# Mutating a nanobody against a Chloroflexota protein

The target was a virulence factor domain-containing protein from Chloroflexota.

Target sequence: MATIRIMYWKEIPVQIQILDGPNSKSIQLDSRFQEGVDAIAMFDGSAGTDAYIDSWHWGKEQNITTNAETESKNLADQYNKNFPNDFVKRIRDLHRSGTRKPSPGAVDHWLN

Starting nanobody, numbered sequentially rather than by an antibody scheme: QVQLVESGGGLVQAGGSLRLSCTASGRTVSDFIMAWFRQAPGKEREFLATVLPNSDRTYYMDSVKGRFTISRDKGKNTVYLQMDSLKPEDTAVYYCTALDLDDDNTYYWGQGTQVTVSS

The two are predicted to dock like this:
């Protein structure tokens, strides 16, 4: 049995980790996600401060009872392909309107 | 439960280069967000660069981007900070940190290594 979890910077996903006993493996999401972290960190004042480092968190863990390699690749593909290309703009808009929730999973519904 | 030891500091002339090392014991550097900070006398601690767990993904502050490079050698359980084109304002004590996301974002700090850049 393996566990899958997503590393977020605030609400932005960047990496999927697979935990299988003492072993761990990681899948990096497309570079556009880290680029988005960089852009939003500059926008919201996190860049250049301890807030940048303090904002990394794991999301909710999911237990995997089937082929963890296949399921984690499918999850990564879902984020890479379906997470909105304009997510940086969307986050900026939410921030300016005072409705941004900068926490893991807050914008994962955008995959739909 | 991880110990960090920095080395590689010293005196260098402006325009020169140094490579700092941060060797971990107890746990692997790949499990942490590894970062470098520095602090000059009378100034606040400054974040410089970071590398993500189990990844080559990095982030740099504008003040050092293009001049400093953070990297990881998993086999030696060591993180490096390659510092090029050094300036007198880079004079500071440099600290390696490990941020443990699995332990409530606990920071582990090394004792620091002095870098002095003469004009």
């Amino acid at each position: 049995m393996a566990t899958i979890r997503i590393m977020y910077w605030k609400e932005i996903p960047v990496q999927i980790q697979i935990l299988d006993g003492p072993n761990s493996k990681s899948i990096q999401l497309d570079s556009r996600f880290q680029e988005g972290v960089d852009a939003i960190a500059m926008f919201d004042g996190s860049a250049g401060t301890d807030a940048y480092i303090d904002s990394w968190h794991w999301g909710k863990e999911q237990n995997i009872t089937t082929n963890a390699e296949t399921e984690s690749k499918n999850l990564a593909d879902q984020y890479n392909k379906n997470f909105p290309n304009d997510f940086v703009k969307r986050i900026r808009d939410l921030h300016r309107s005072g409705t941004r929730k900068p926490s893991p999973g807050a914008v994962d519904h955008w995959l739909n | 439960q991880v110990q960090l030891v920095e080395s590689g500091g010293g005196l260098v002339q402006a325009g020169g280069s140094l490579r700092l090392s941060c060797t971990a014991s107890g746990r692997t550097v790949s499990d942490f967000i590894m970062a470098w900070f520095r602090q000059a006398p009378g100034k606040e601690r400054e974040f410089l660069a970071t590398v993500l767990p189990n990844s080559d993904r990095t982030y740099y502050m504008d003040s050092v981007k293009g001049r400093f490079t953070i990297s990881r050698d998993k086999g030696k359980n060591t993180v490096y900070l390659q510092m090029d084109s050094l300036k007198p304002e880079d004079t500071a004590v440099y600290y390696c940190t490990a941020l443990d996301l699995d332990d409530d974002n606990t920071y582990y700090w090394g004792q620091g290594t002095q870098v002095t850049v003469s004009s």

All structures and changes in binding described here were computed, not measured.

Trial 1. Three CDR2 mutations came together: leucine 52 to isoleucine, proline 53 to serine and serine 55 to threonine. The original residues touched the target's Trp56, Met7 and Gln15, and Gln28, respectively. Per the model, the mutations probably lowered affinity, and the starting design stayed. The variant could not be placed reliably, so its contacts offered no explanation.

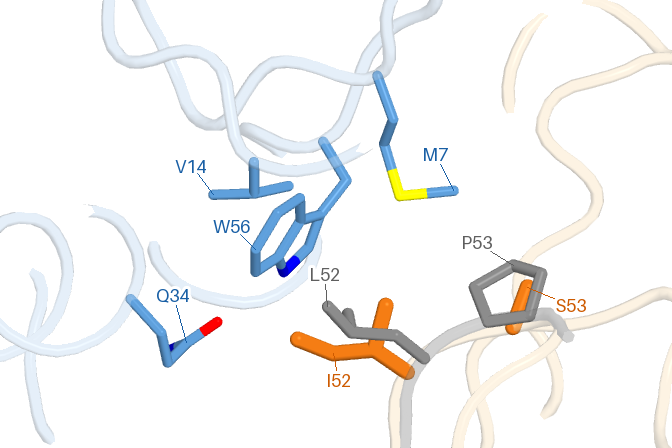
Leucine 52 to isoleucine and proline 53 to serine near the target's Met7 and Trp56, with old side chains gray, new ones orange and target residues blue. Dashes in these pictures mark polar contacts in a single prediction; the text follows the consensus of the predictions, so the two can differ.

Trial 2. Asparagine 54 to valine joined tyrosine 59 to glutamine and tyrosine 107 to threonine. Asn54 only grazed the target, Tyr59 lay against its Asp38 and Tyr52, and Tyr107 touched its Ile53 and hydrogen-bonded to its Asp54. Predicted binding deteriorated sharply. No dependable pose emerged, though losing both aromatic rings may have removed too much packing.

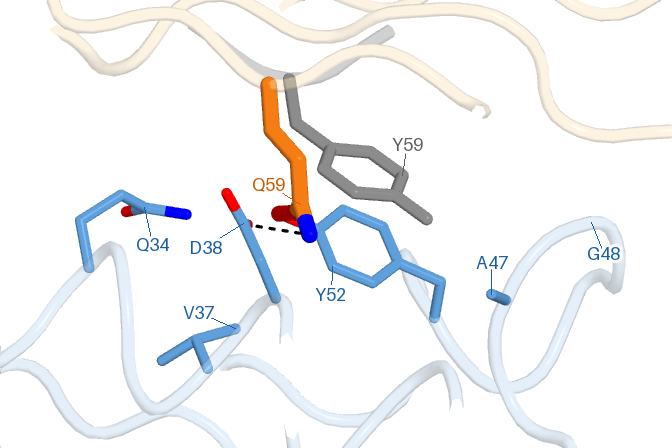
Tyrosine 59 to glutamine near the target's Gln34, Asp38 and Tyr52.

Trial 3. The mutations were arginine 57 to isoleucine and aspartate 102 to asparagine. Arg57 rested on the target's Gln28 and hydrogen-bonded to its Leu29 backbone, while Asp102 formed a salt bridge with its Arg5 and a hydrogen bond with its Trp58. The variant was expected to bind about as well as the starting design, which remained. Ile57 still covered Gln28 and Asn102 hydrogen-bonded to both old partners, suggesting that neither charge was essential.

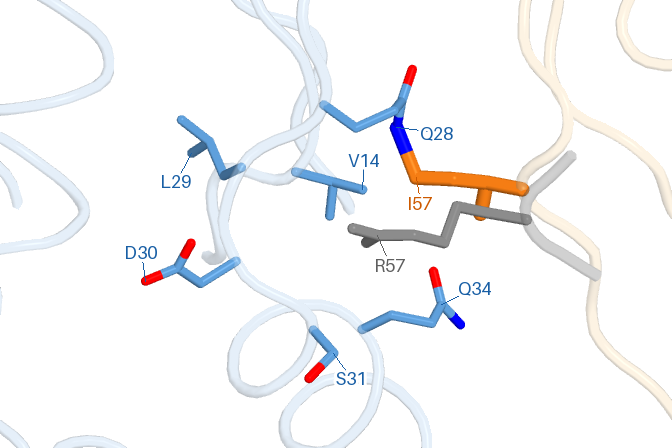
Arginine 57 to isoleucine beside the target's Gln28 and Leu29.

Trial 4. This trial combined isoleucine 33 to tyrosine, arginine 57 to lysine and leucine 99 to isoleucine. Ile33 in CDR1 and Leu99 in CDR3 both met the target's Ile53, with Ile33 also reaching its Trp56; Arg57 lay on its Gln28. Modelled affinity dropped steeply. Tyrosine may have crowded that hydrophobic patch, but without a trustworthy pose this remained a guess.

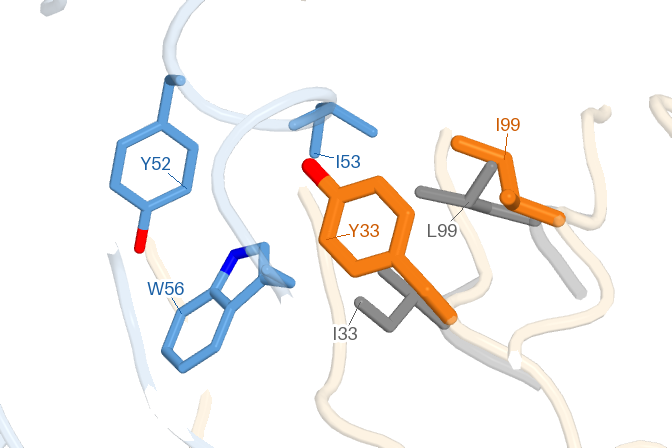
Isoleucine 33 to tyrosine and leucine 99 to isoleucine, overlaid on the earlier pose by the target's Tyr52, Ile53 and Trp56.

Trial 5. The only mutation was leucine 101 to methionine, at a CDR3 position nestled against the target's Met7, Trp56 and Trp58. Predicted binding improved, and this became the best design so far. Met101 kept those neighbors and added the target's His57. Its longer, unbranched side chain probably followed the aromatic surface more closely.

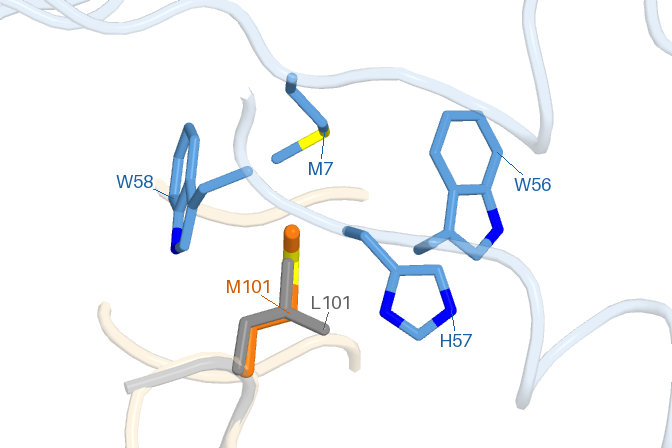
Leucine 101 to methionine among the target's Met7, Trp56, His57 and Trp58.

Trial 6. Next came methionine 101 to alanine, at the residue covering the target's Met7, Trp56, His57 and Trp58. The variant was expected to bind far less tightly than the best design so far. Its placement was uncertain, but a lone methyl group presumably left that surface uncovered. Met101 stayed.

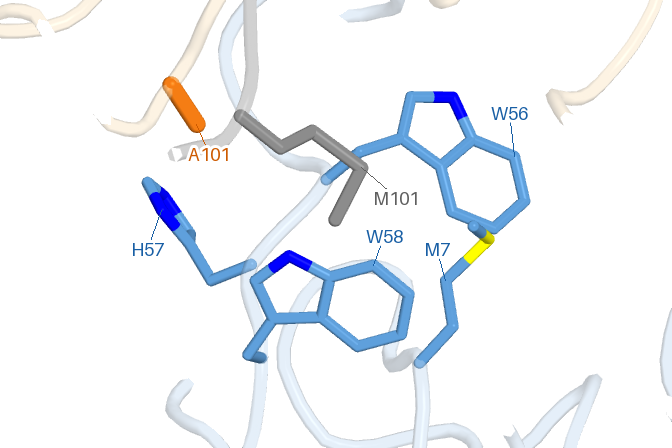
Methionine 101 to alanine, overlaid on the earlier pose by the target's Met7, Trp56, His57 and Trp58.

Trial 7. Leucine 99 to phenylalanine changed a residue touching the target's Ile53. Per the model, affinity was probably unaltered, and Leu99 remained. The ring met the same Ile53, while the binder's Asn105 lost its hydrogen bonds to the target backbone at Asp54 and Trp56. Extra bulk apparently brought no net gain.

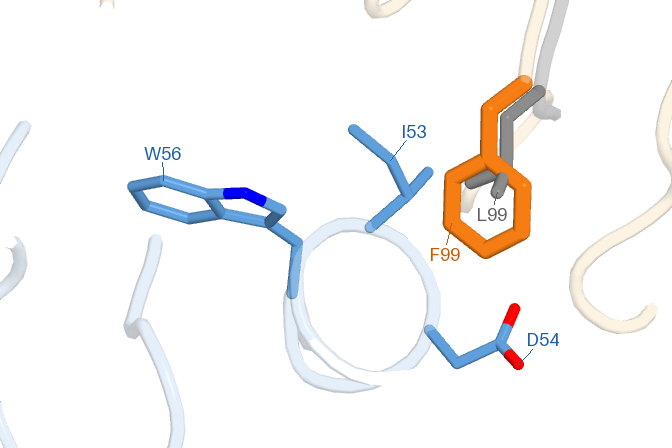
Leucine 99 to phenylalanine near the target's Ile53, Asp54 and Trp56.

Trial 8. Arginine 57 to leucine replaced the CDR2 contact with the target's Gln28 and Leu29. Predicted binding persisted essentially unchanged, so the mutation was not kept. Leu57 settled against the target's Gln34 instead, and the binder's Ser55 lost its hydrogen bond to Gln28, as it also had in trial 3. This position seemed tolerant.

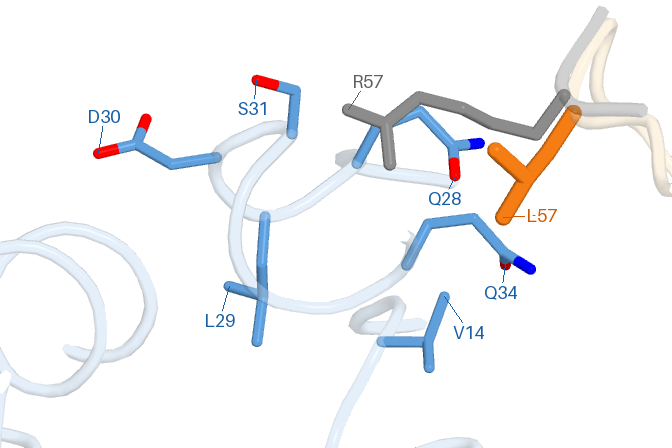
Arginine 57 to leucine near the target's Gln28, Leu29 and Gln34.

Trial 9. Leucine 52 to valine came with tyrosine 59 to phenylalanine and asparagine 105 to serine. Leu52 touched the target's Met7 and Trp56, Tyr59 its Asp38 and Tyr52, and Asn105 hydrogen-bonded to its backbone at Asp54 and Trp56. The variant was expected to bind much more weakly than the best design so far. Phe59 kept its packing, but Val52 lost Met7 and Ser105 lost the backbone bonds. The shorter side chains were plausible causes, though neither was tested alone.

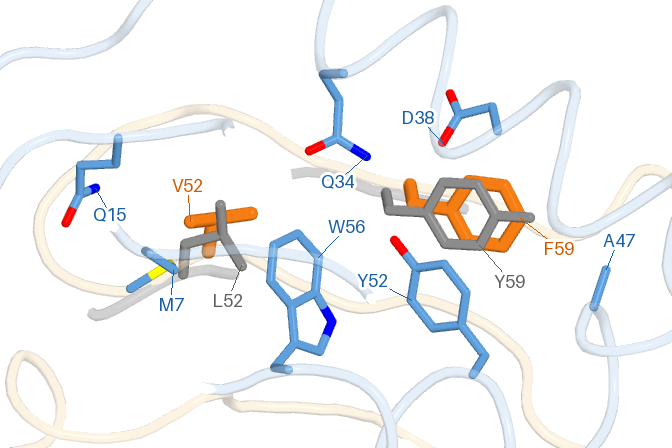
Tyrosine 59 to phenylalanine and leucine 52 to valine near the target's Met7, Asp38, Tyr52 and Trp56.

Trial 10. Asparagine 54 to aspartate altered a CDR2 residue hydrogen-bonded to the target's Ser24. The model indicated about the same affinity, and Asn54 stayed. Asp54 on the binder reached both Ser24 and Ser26 on the target. The cost of drawing a charged group away from water may have offset the added bond.

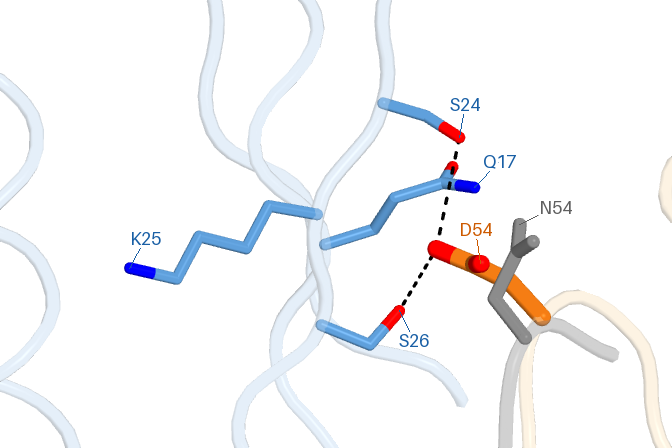
Asparagine 54 to aspartate beside the target's Ser24 and Ser26.

Trial 11. Isoleucine 33 to phenylalanine was paired with serine 55 to glutamine. Ile33 leaned on the target's Trp56, and Ser55 hydrogen-bonded to its Gln28. Computed binding deteriorated greatly. Phe33 added the target's Met7, while Gln55 lay against its Ser26 and Gln28 without the hydrogen bond. Other variants had tolerated losing that bond, so crowding seemed a likelier explanation.

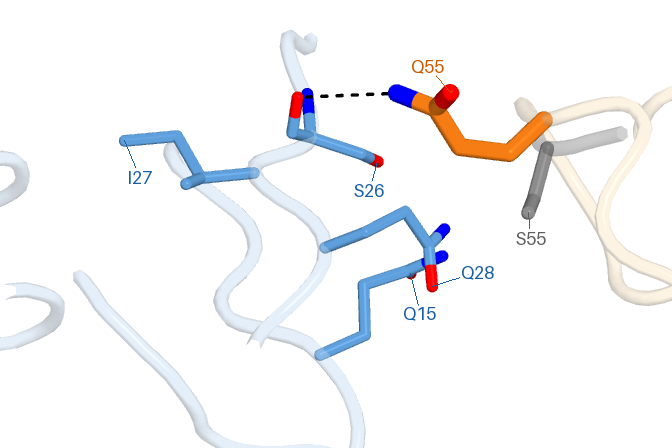
Serine 55 to glutamine near the target's Gln15, Ser26 and Gln28.

Trial 12. The mutations were isoleucine 33 to valine and tyrosine 107 to lysine. Ile33 touched the target's Trp56, while Tyr107 now only brushed its Asp50, Ile53 and Asp54. The variant was expected to bind more tightly and became the best design so far. Lys107 formed salt bridges with both aspartates, and Val33 met Ile53 as well as Trp56. The binder's framework Phe47 also gained a backbone hydrogen bond to the target's Gly48. Charge pairing probably helped, although the mutations were not separated.

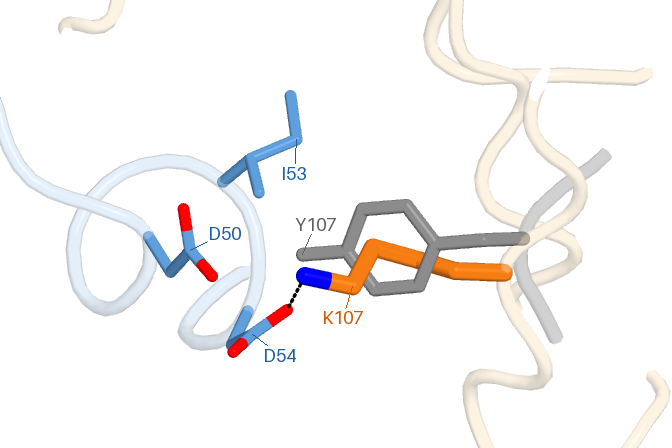
Tyrosine 107 to lysine by the target's Asp50, Ile53 and Asp54.

Trial 13. Leucine 99 to tyrosine accompanied methionine 101 to alanine. Leu99 touched the target's Ile53, and Met101 spanned its Met7, Trp56, His57 and Trp58. Per the model, the pair probably lowered affinity. Ala101 retained only Met7, and the binder's Asp102 lost its bond to Trp58. Tyr99 hydrogen-bonded to the target backbone at Asp54 and Trp56, perhaps compensating in part, but the pair was dropped.

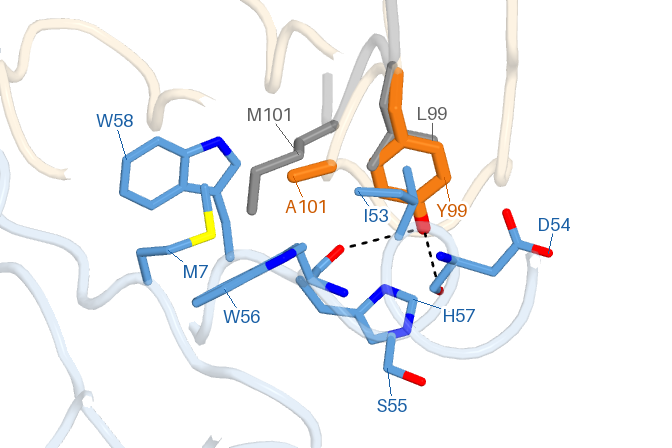
Methionine 101 to alanine and leucine 99 to tyrosine near the target's Met7, Ile53, Trp56 and Trp58.

Trial 14. This trial made three CDR2 mutations: serine 55 to isoleucine, arginine 57 to tryptophan and tyrosine 59 to tryptophan. Ser55 and Arg57 met the target's Gln28, while Tyr59 now touched its Gln34 and Trp56. Predicted binding held steady, and none was carried forward. Both new rings reached Gln34, and Trp59 hydrogen-bonded to the target's Asp38. These gains may have been balanced by the hydrogen bonds lost at binder positions 54, 55 and 57.

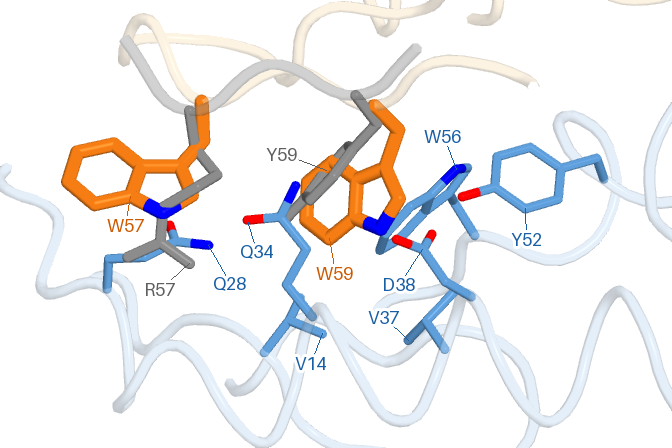
Tyrosine 59 to tryptophan and arginine 57 to tryptophan near the target's Gln28, Gln34, Asp38 and Tyr52.

Trial 15. Valine 33 to tyrosine joined asparagine 54 to histidine and aspartate 102 to methionine. The old residues contacted the target's Ile53 and Trp56, Ser24 and Ser26, and Arg5 and Trp58, respectively. The variant was expected to bind far less tightly than the best design so far. No reliable pose was available to explain why, but an aromatic residue at binder position 33 again accompanied a large predicted loss.

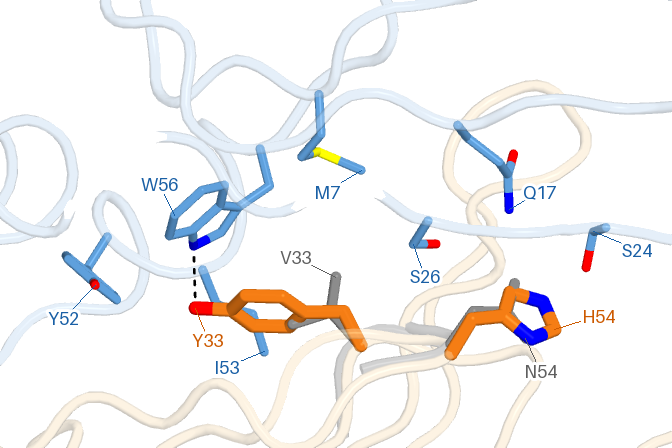
Valine 33 to tyrosine and asparagine 54 to histidine near the target's Ser24, Ser26, Ile53 and Trp56.

Trial 16. Serine 55 to aspartate came with leucine 99 to proline. Ser55 hydrogen-bonded to the target's Gln28, and Leu99 rested on its Ile53. Modelled affinity fell heavily, and the pose was uncertain. Proline restricts the backbone and lacks an amide hydrogen, so it may have distorted CDR3, though the aspartate could also have contributed.

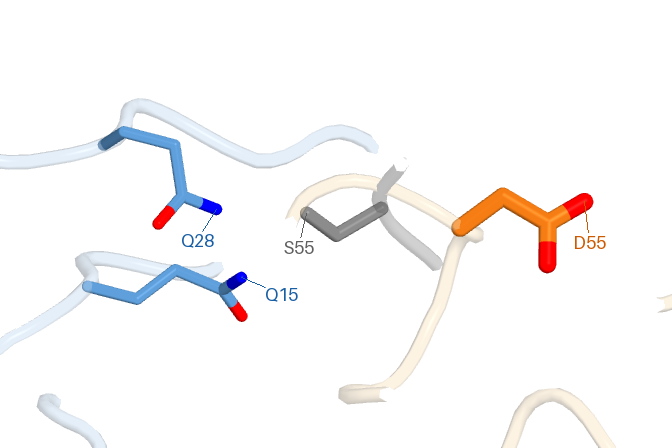
Serine 55 to aspartate near the target's Gln15 and Gln28.

Trial 17. The mutations were arginine 57 to tyrosine, tyrosine 59 to arginine and asparagine 105 to tyrosine. Arg57 contacted the target's Gln28 and Leu29, Tyr59 its Gln34 and Trp56, and Asn105 its His57 and nearby backbone. Predicted binding improved, making this the best design so far. Tyr57 spanned Gln28 and Gln34, Arg59 formed a salt bridge with the target's Asp38, and Tyr105 lay on His57 while hydrogen-bonding to the target's Trp58 backbone. Any of these could have contributed.

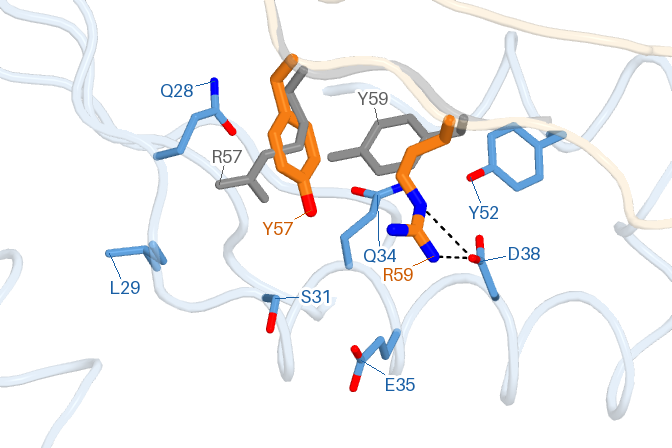
Tyrosine 59 to arginine and arginine 57 to tyrosine near the target's Gln28, Gln34 and Asp38.

Trial 18. Arginine 59 to leucine was combined with aspartate 102 to asparagine. The old residues formed salt bridges with the target's Asp38 and Arg5, respectively. The variant was expected to bind less tightly than the best design so far. Leu59 touched the target's Gln34, Val37, Asp38 and Tyr52 but offered no charge, and Asn102 hydrogen-bonded to its Arg5 and Trp58. Since Asn102 had been tolerated in trial 3, losing Arg59 was the likelier cause.

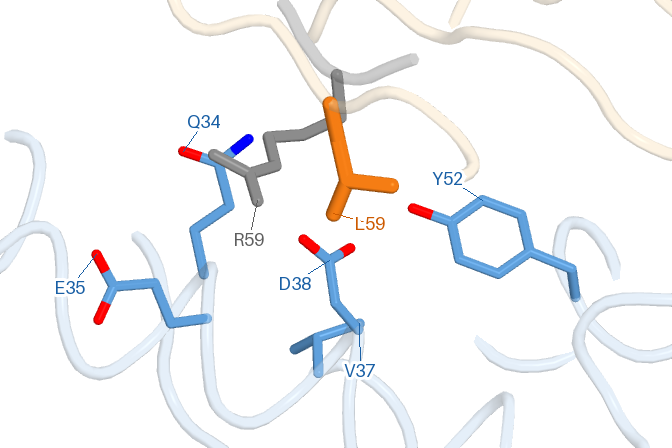
Arginine 59 to leucine near the target's Gln34, Val37, Asp38 and Tyr52.

Trial 19. Threonine 97 to phenylalanine came with tyrosine 105 to phenylalanine, both in CDR3. Thr97 had no consistent target contact, while Tyr105 met the target's His57 and Trp58 backbone. Per the model, affinity probably fell a long way. Phe105, lacking the hydroxyl, lost the backbone hydrogen bond. Phe97 reached the target's Ile53, while the binder's Val33 and Leu99 lost contact with its Trp56. Either the missing bond or the added bulk could have been responsible.

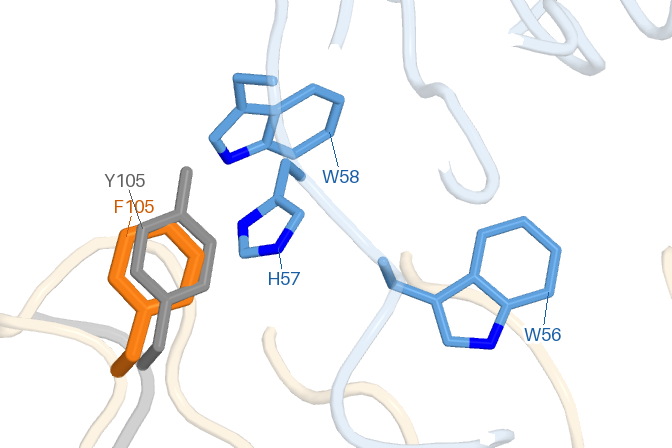
Tyrosine 105 to phenylalanine beside the target's Trp56, His57 and Trp58.

The best design overall came from trial 17. It carried isoleucine 33 to valine, arginine 57 to tyrosine, tyrosine 59 to arginine, leucine 101 to methionine, asparagine 105 to tyrosine and tyrosine 107 to lysine. It was predicted to bind far better than the start, with a confidently modelled interface.

Final nanobody: QVQLVESGGGLVQAGGSLRLSCTASGRTVSDFVMAWFRQAPGKEREFLATVLPNSDYTRYMDSVKGRFTISRDKGKNTVYLQMDSLKPEDTAVYYCTALDMDDDYTKYWGQGTQVTVSS

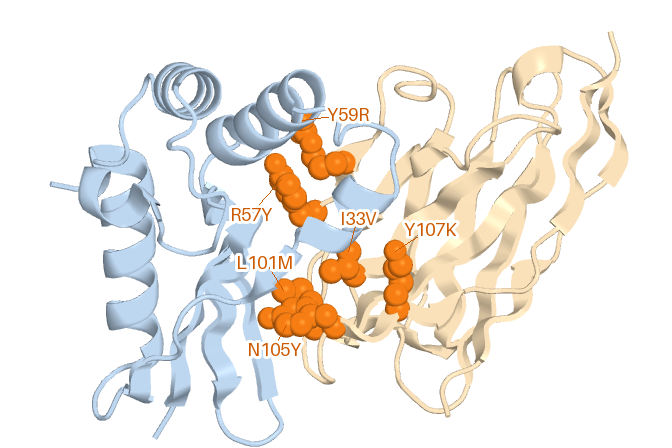
The final complex, with the target pale blue, the binder pale orange and side chains that differ from the start as orange spheres.

The predictions favored close hydrophobic cover of the target's Met7, Trp56, His57 and Trp58. The clearest evidence came from binder position 101, where methionine beat leucine and alanine fared far worse. The binder's Val33, Leu52 and Leu99 completed the cover around the target's Ile53 and Trp56, and its Tyr105 added a ring against His57 and a hydrogen bond to the Trp58 backbone.

Around that core, the predictions favored positive charges facing the aspartates on the target's helices: the binder's Arg59 at Asp38 and Lys107 at Asp54, alongside its original Arg45 at Asp50. Both new charges arrived with other mutations, so their individual value was inferred. Binder position 102 suited a small polar partner for the target's Arg5 and Trp58, while position 57 accepted varied side chains.

The predictions argued most directly against a tiny residue at binder position 101. More tentatively, because these came in combinations, they disfavored aromatic rings at 33 or 97, proline at 99, beta-branched residues at 52, and side chains at 105 that failed to hydrogen-bond to the target backbone.